# A nanobody on the small subunit of NADH nitrite reductase

The target is the small subunit of nitrite reductase (NADH), an enzyme that reduces nitrite to ammonium. The binder is a nanobody, a single antibody domain that meets its target through three loops, CDR1, CDR2 and CDR3, held on a framework. Every structure and every ranking here is a computed prediction, not a laboratory measurement.

Target sequence: MENNWIAIGHIDDIPLRGARCVKTPQGKIAVFRTAENEVFAIEDHCPHKGGPLSQGIVHGKAVTCPLHNWVISLESGKALGADEGAVATIDIRNEAGALSIRLTHQMMAAAE

Starting nanobody: QVQLVESGGGLVQPGGSLRLSCAASGFIVSEYWFNWYRQVPGQGLEWVTSISKDGRLRYADSVKGRFTVSRDNPKSTVSLQMNSLKPEDTGVYYCMAINLLYDSVLHWGQGTQVTVSS

Predicted structure:
Amino acid sequence: MENNWIAIGHIDDIPLRGARCVKTPQGKIAVFRTAENEVFAIEDHCPHKGGPLSQGIVHGKAVTCPLHNWVISLESGKALGADEGAVATIDIRNEAGALSIRLTHQMMAAAE
Amino acid sequence: QVQLVESGGGLVQPGGSLRLSCAASGFIVSEYWFNWYRQVPGQGLEWVTSISKDGRLRYADSVKGRFTVSRDNPKSTVSLQMNSLKPEDTGVYYCMAINLLYDSVLHWGQGTQVTVSS
Repeated sequence: MENNWIAIGHIDDIPLRGARCVKTPQGKIAVFRTAENEVFAIEDHCPHKGGPLSQGIVHGKAVTCPLHNWVISLESGKALGADEGAVATIDIRNEAGALSIRLTHQMMAAAE
Repeated sequence: QVQLVESGGGLVQPGGSLRLSCAASGFIVSEYWFNWYRQVPGQGLEWVTSISKDGRLRYADSVKGRFTVSRDNPKSTVSLQMNSLKPEDTGVYYCMAINLLYDSVLHWGQGTQVTVSS
């Protein structure tokens, strides 16, 4: 059973070292593609004042928030260095380029 | 405004067939990934099949060989042919469309009921 997995598109739809968003009733999810073709999904708001991480600079497995330069790990969602805070991570699968994310029932409420 | 409307559901005996249709309006259908999901009351949404904007097909293991998804871009429709239906296929079937490049919103239809029962 592939419960709560949502097919969102293909990895080619995401720019290298960039992101695309998925909008849910509970907020935006940023889906990142690293230079090494790794994919990560996290909430699209910086722990510091909610800056749009999807618009940040991707480097390695991290993103630098455009508002106040907090560096967030794409793997853990945690702020790096001296900063404190985290954003939720969302499970993501890459199956031969086809991308799926795992949403909670709340995040898919429009389907009801 | 984007709309998806599913149709073609109904009651069918085990072993029977149904063809679902998803009629899309308000966007350029050829640029969207389309998905079919199903839901039994008390369970989460189960992914059934996807068709990419380039026509690539994917199926859940539980439906491979029995279900076929297709798209007709000029008619703005996506279809799901369901053969060899089983009671386990019973549920509300939803069509969903997404385009990460231009429209990051998950677009859902209202659903159509499929019941497989003797």

Residues are numbered in sequence along each chain.

In the starting model, the nanobody covers two strand segments of the target, W5 to H10 and R20 to K23, along with the nearby D13, E95, A98 and M108. CDR3 supplies much of the contact. Its I98 and L106 both rest on the target's V22, with I98 also meeting I8 and L106 meeting I6. L100 lies among I8, D13 and R20, while L101 sits against D13. Further along the loop, S104 touches C21 and shares a backbone-to-backbone hydrogen bond with K23, and V105 lies against K23's side chain.

The other loops add polar and aromatic contacts. In CDR1, W33 lies over G9 and H10. In CDR2, K53 forms a salt bridge with the target's D13, and R58 reaches the backbone of E95 while resting on A98.

The framework takes part too. The side chain of Y37 hydrogen-bonds to the backbone of W5 and A7 and touches I6, which W108 also meets. L45 pairs with N4 through the backbone and rests on M108, and W47 covers E2. The surface is therefore mixed: small and greasy side chains in the strands, with charges around them.

Each variant below carries one replacement and is compared with the parent sequence, meaning the best design reached by that point.

## L101F

Replacing L101 in CDR3 with phenylalanine gives a variant that ranks worse than the parent sequence, which stays in place. The leucine rests against the target's D13. The model does not settle on a reliable position for the phenylalanine, so no replacement contact can be named. The larger, flat ring may simply suit this spot less well than leucine's compact side chain.

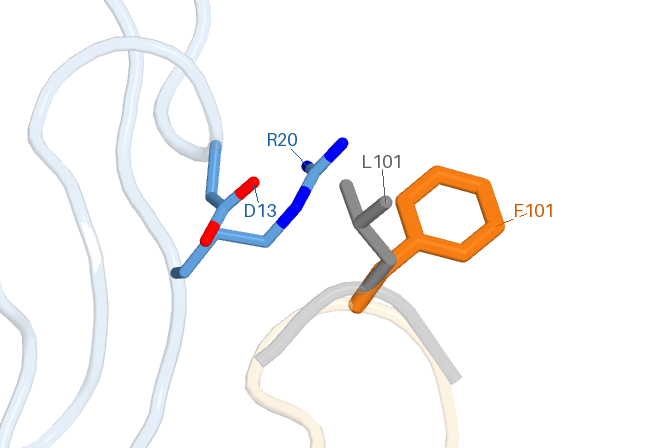
Close-up of L101F near the target's D13 and R20, with the old side chain in gray, the new one in orange and the target's residues in blue. Throughout, dashed lines are the polar contacts of just the one model drawn; a bond that most other predictions lack is treated as absent in the text.

## L106Y

With tyrosine in place of L106, near the end of CDR3, the variant ranks far worse, and the parent sequence is kept. L106 lies against I6 and V22, two nonpolar residues of the target. Tyrosine's placement is too uncertain to say what it touches. It is bulkier than leucine and carries a polar hydroxyl, either of which could be poorly matched to this greasy patch.

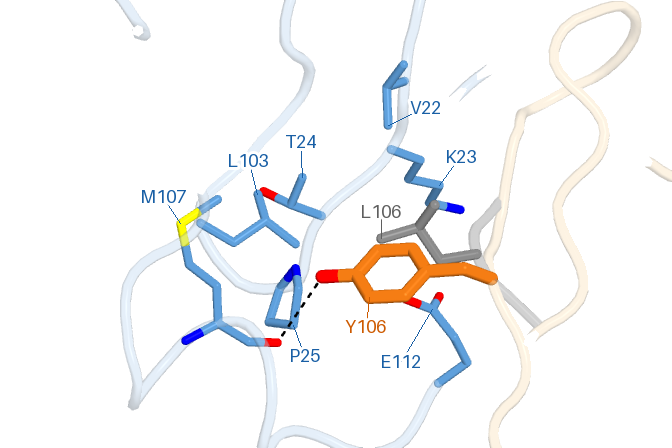
Close-up of L106Y, with the target's V22, K23, T24, P25, L103, M107 and E112 drawn around it.

## L106I

Isoleucine at the same position also ranks far worse, so L106 remains. This is a much gentler replacement, since isoleucine is as nonpolar as leucine and the same size. Only the branching of the side chain differs. The leucine's contacts with the target's I6 and V22 are clear, whereas the isoleucine has no dependable modelled position. The result suggests that shape matters here as well as greasiness, though the contacts alone do not explain so large a drop.

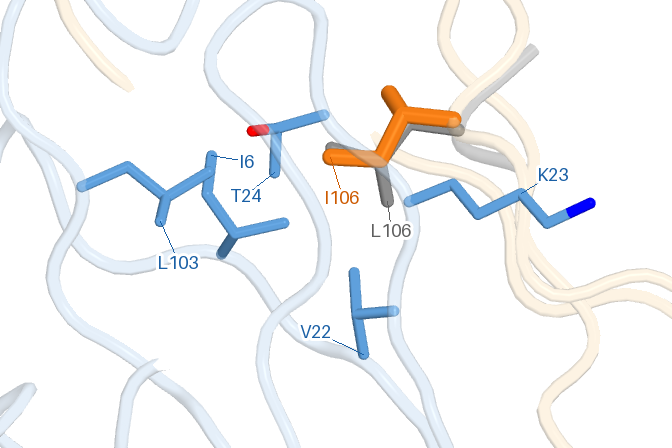
Close-up of L106I beside the target's I6, V22, K23, T24 and L103.

## L100F

Phenylalanine at position 100, in the middle of CDR3, ranks worse than the parent sequence, which is not changed. L100 sits among the target's I8, D13 and R20, a nonpolar residue flanked by two charged ones. The phenylalanine cannot be placed with confidence. It keeps the nonpolar character but adds bulk, and that extra size is a plausible reason for the loss.

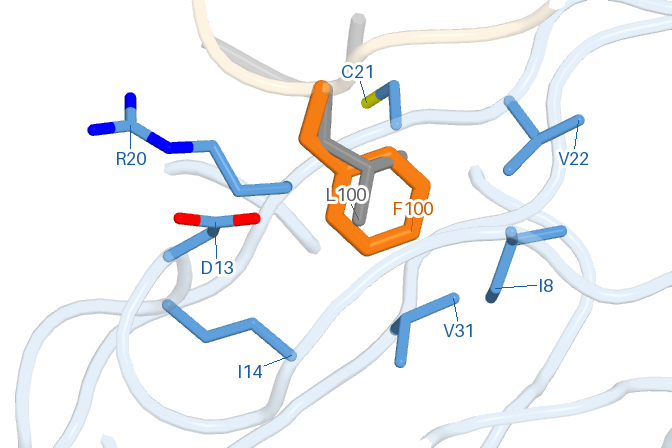
Close-up of L100F, with the target's I8, D13, I14, R20, C21, V22 and V31 shown.

## L100N

Asparagine at position 100 ranks far worse, and L100 is retained. The leucine's nonpolar side chain is in touch with I8 as well as D13 and R20. Asparagine is shorter and polar, and the model finds no reliable arrangement for it. Having charged neighbors does not appear to make a polar side chain welcome: the likely cost is the loss of leucine's greasy contact.

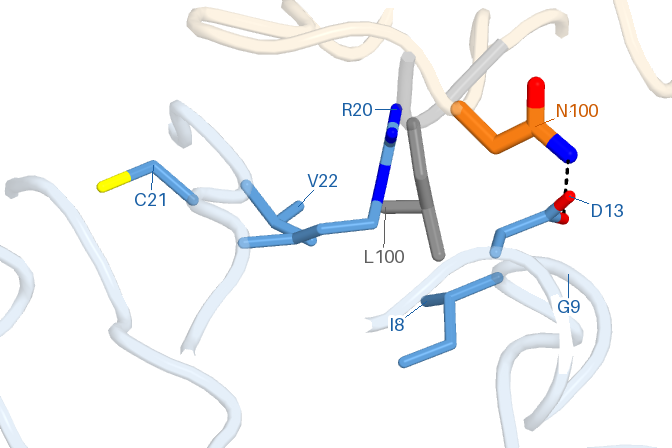
Close-up of L100N near the target's I8, G9, D13, R20, C21 and V22.

## S50T

Threonine in place of S50, in CDR2, ranks about level with the parent sequence, which is carried on unchanged. The serine only grazes the target's A7, and the threonine does the same. The replacement adds one methyl group and keeps the hydroxyl. With so little contact before or after, a neutral result is unsurprising.

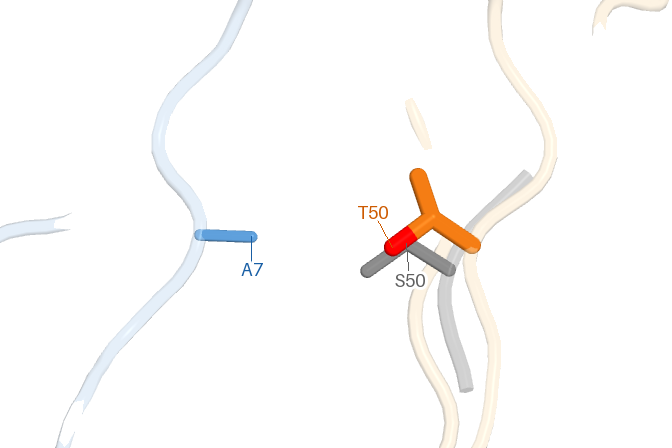
Close-up of S50T and the target's A7.

## W33L

Leucine in place of W33, in CDR1, ranks far better and becomes the new parent sequence. The tryptophan lies over the target's G9 and H10. The smaller leucine contacts A7 and I8 instead, exchanging a broad aromatic surface for a compact aliphatic one against two nonpolar side chains. That closer match in size and character may account for the gain. It comes even though the framework's Y37 no longer hydrogen-bonds to the backbone of W5, so a gain in predicted ranking need not mean a longer list of contacts.

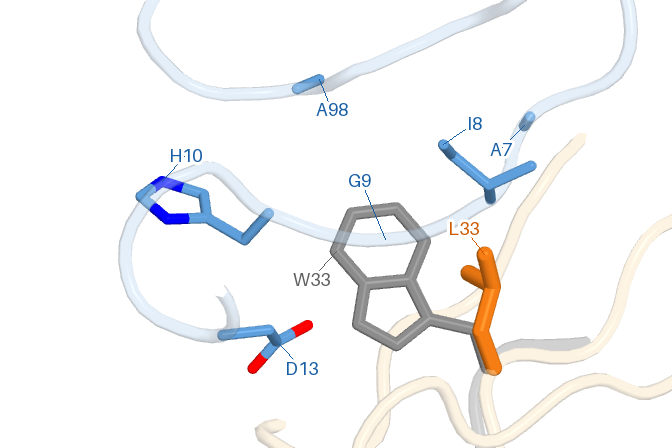
Close-up of W33L, with the target's A7, I8, G9, H10, D13 and A98 drawn.

## L106K

Lysine at position 106, now tried alongside L33, ranks far worse, and the parent sequence keeps L106. In this parent the leucine rests on the target's V22. Lysine has a long chain ending in a positive charge, and its position cannot be assigned reliably. Setting a charge beside a nonpolar residue, with the target's own positive K23 nearby, is a likely handicap.

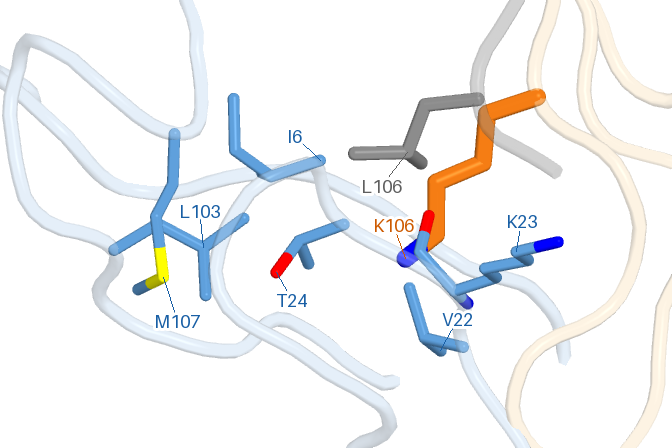
Close-up of L106K, laid onto the earlier design's pose, with the target's I6, V22, K23, T24, L103 and M107.

## L100W

Tryptophan at position 100 ranks worse, so L100 stays. Here the new side chain is clearly placed, and it touches far more than the leucine does. Beyond I8, D13 and R20 it meets the target's G9, I14, V22, V31 and L99, and it adds a hydrogen bond to D13.

The surroundings shift as well. Y37 trades its hydrogen bond to the backbone of A7 for one to W5, W47 gains a backbone pairing with N3, and L101 reaches R20, but V105 loses its contact with K23. More contacts do not bring a better predicted ranking. Perhaps fitting such a large side chain costs more than those contacts return.

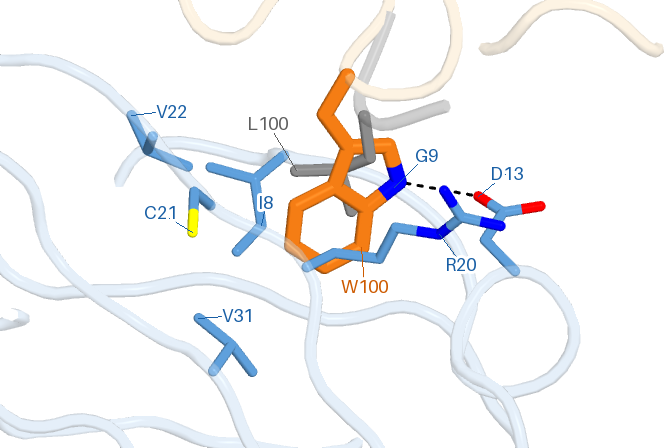
Close-up of L100W among the target's I8, G9, D13, R20, C21, V22 and V31.

## L100R

Arginine at position 100 ranks far worse, and the parent sequence is again unchanged. The leucine it replaces touches I8, D13 and R20 on the target. Arginine might be expected to seek out the negative D13, but the model gives it no dependable position. The positive charge of the target's R20 is also close by, and a second one beside it is probably unfavorable.

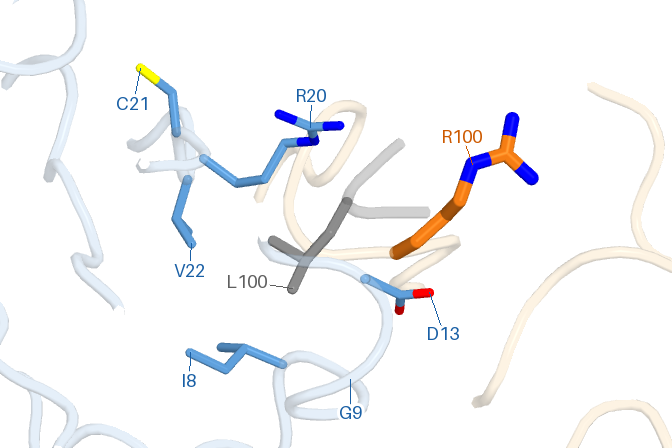
Close-up of L100R with the target's I8, G9, D13, R20, C21 and V22.

## L101Y

Tyrosine at position 101 ranks far worse than the parent sequence, which keeps its leucine. L101 rests on the target's D13, while the tyrosine lies against R20 instead. One contact is exchanged for another, but the predicted cost is large. As with phenylalanine at this position, a bulky aromatic ring seems a poor substitute for leucine.

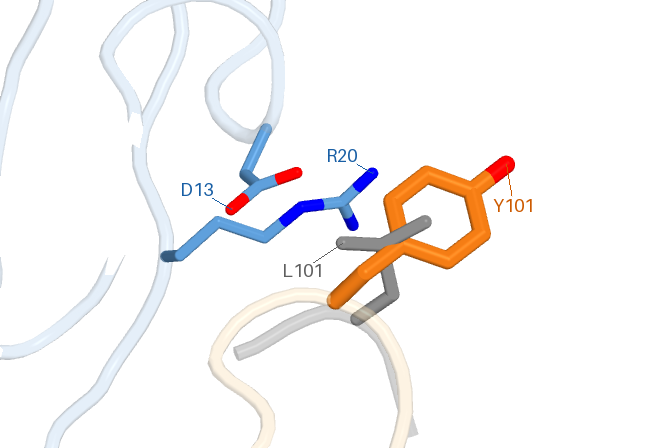
Close-up of L101Y between the target's D13 and R20.

## L101W

Tryptophan at position 101 ranks far worse, leaving L101 in the parent sequence. The leucine's contact with D13 has no identifiable successor, because the tryptophan's position remains unresolved. It is the largest side chain available, so excess size is again the simplest inference.

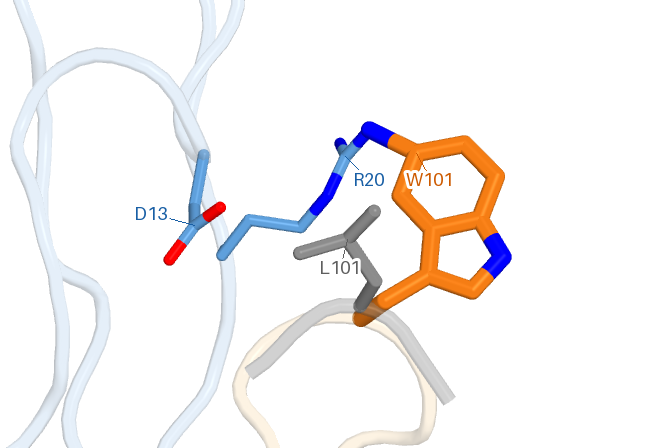
Close-up of L101W, with the target's D13 and R20 shown.

## S104G

Glycine in place of S104, late in CDR3, ranks better and is carried forward with L33. The serine touches the target's C21 and pairs with K23 through the backbone. Glycine has no side chain, so the contact with C21 disappears, but the backbone hydrogen bond to K23 remains. The useful part of this residue may be its backbone, with the serine side chain adding little or getting in the way.

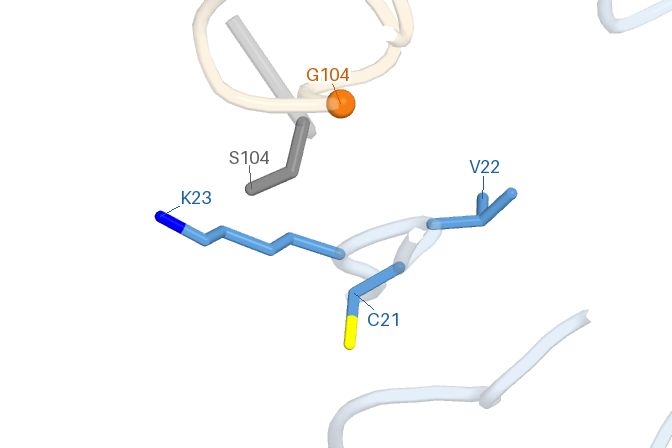
Close-up of S104G beside the target's C21, V22 and K23.

## F34M

Methionine in place of F34, in CDR1, ranks better and joins L33 and G104 in the parent sequence. Neither the phenylalanine nor the methionine makes a steady contact with the target. The replacement exchanges an aromatic ring for a flexible, unbranched nonpolar chain. Any benefit would have to be indirect, and the contacts do not show what it is.

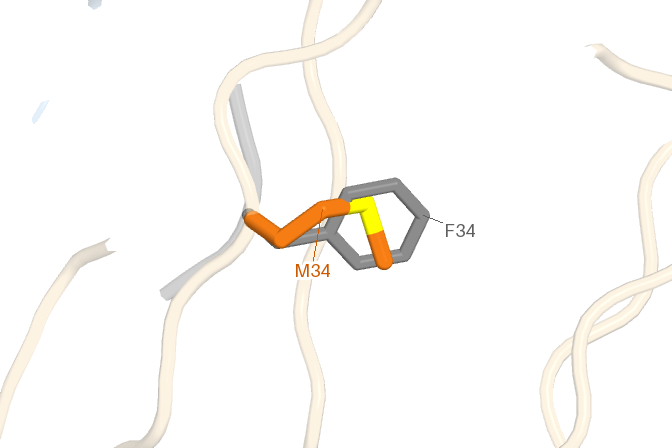
Close-up of F34M, where no target residue is close enough to be drawn.

## G104S

Serine at position 104, tested now with M34 present, ranks worse, and the parent sequence keeps G104. The backbone pairing with K23 is present in both. The serine adds a side-chain hydrogen bond to the backbone of C21 and a contact with K23, yet the variant still falls behind. This agrees with the earlier comparison at this position: the predictions prefer no side chain here, even when serine finds partners.

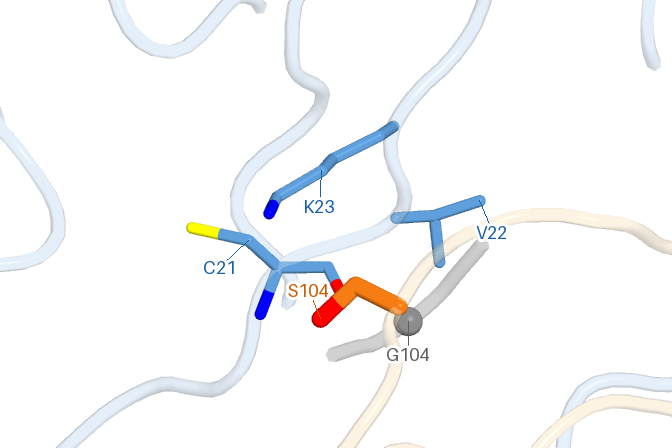
Close-up of G104S with the target's C21, V22 and K23.

## L101I

Isoleucine at position 101 ranks about level with the parent sequence, which keeps its leucine. L101 rests on D13, and the isoleucine touches both D13 and R20. The added contact brings no clear advantage. Since isoleucine matches leucine in size and nonpolar character, the position appears to accept either aliphatic side chain.

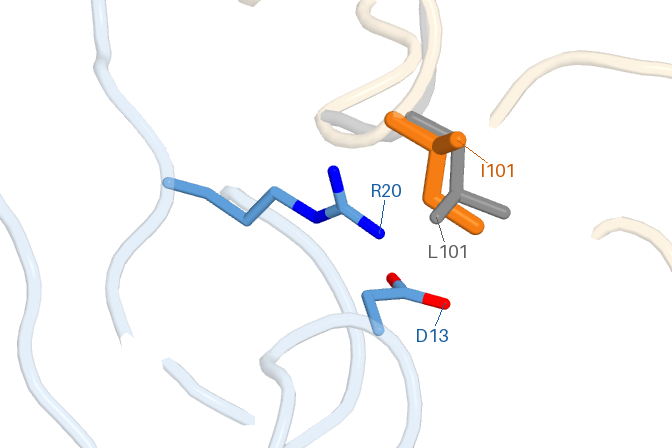
Close-up of L101I near the target's D13 and R20.

## L33E

Glutamate in place of L33, in CDR1, ranks far worse, and the parent sequence keeps its leucine. L33 rests on A7 and I8, whereas the glutamate touches only G9. Elsewhere, the backbone of D103 gains a hydrogen bond to K23, and W108 gains contact with the target's M108, including a hydrogen bond to its backbone. Against this, L45 loses a backbone hydrogen bond to N4, and R58 loses its salt bridge with E95. A negative charge where a nonpolar side chain served well is the likeliest problem.

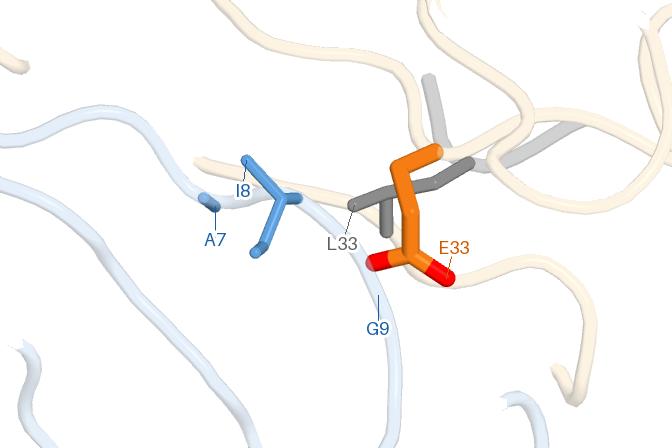
Close-up of L33E with the target's A7, I8 and G9.

## The final design

The best design carries W33L, S104G and F34M together, and ranks far better than the starting nanobody. L33 rests on A7 and I8, G104 keeps its backbone pairing with K23, and the remaining CDR3 contacts are largely those of the start. R58 now forms a salt bridge with the target's E95.

Final nanobody: QVQLVESGGGLVQPGGSLRLSCAASGFIVSEYLMNWYRQVPGQGLEWVTSISKDGRLRYADSVKGRFTVSRDNPKSTVSLQMNSLKPEDTGVYYCMAINLLYDGVLHWGQGTQVTVSS

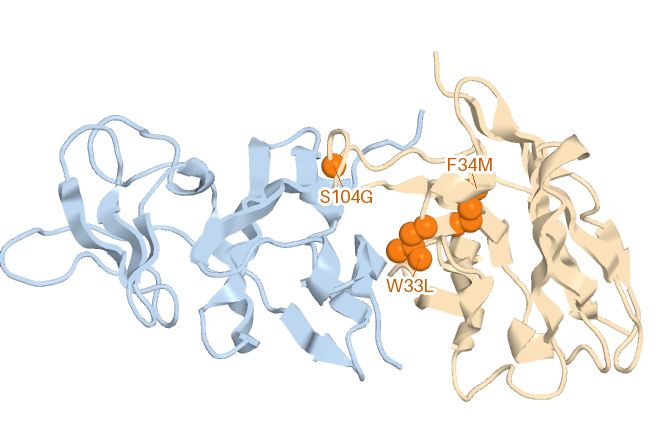
The whole final complex, with the target in pale blue, the nanobody in pale orange and the side chains that differ from the start as orange spheres.

## What this target wants from a binder

The predictions favor compact, nonpolar side chains over the target's strands. At position 33, leucine against A7 and I8 is much preferred to either tryptophan or glutamate. At position 106, leucine beside I6 and V22 is the only residue tried that holds up: tyrosine, lysine and even isoleucine all rank far worse, so nonpolar character alone is not enough.

Position 100 also favors leucine, among I8, D13 and R20. Larger aromatics rank worse there, and asparagine and arginine rank far worse. At position 101, beside D13, leucine and isoleucine are about equal, while aromatic residues are best avoided.

Position 104 favors glycine, which keeps the backbone pairing with K23 without a side chain. Methionine is preferred to phenylalanine at position 34, for reasons the interface does not reveal. Position 50 barely matters in the one comparison made, serine against threonine.

Around this core, K53 facing D13 and R58 facing E95 offer positive charges to the target's acids, while Y37, L45 and W108 anchor the framework side. These residues are not varied here, so their importance is inferred from their contacts alone. The broader caution is that extra contacts are a poor guide by themselves: tryptophan at 100 and serine at 104 both gain them and still rank worse.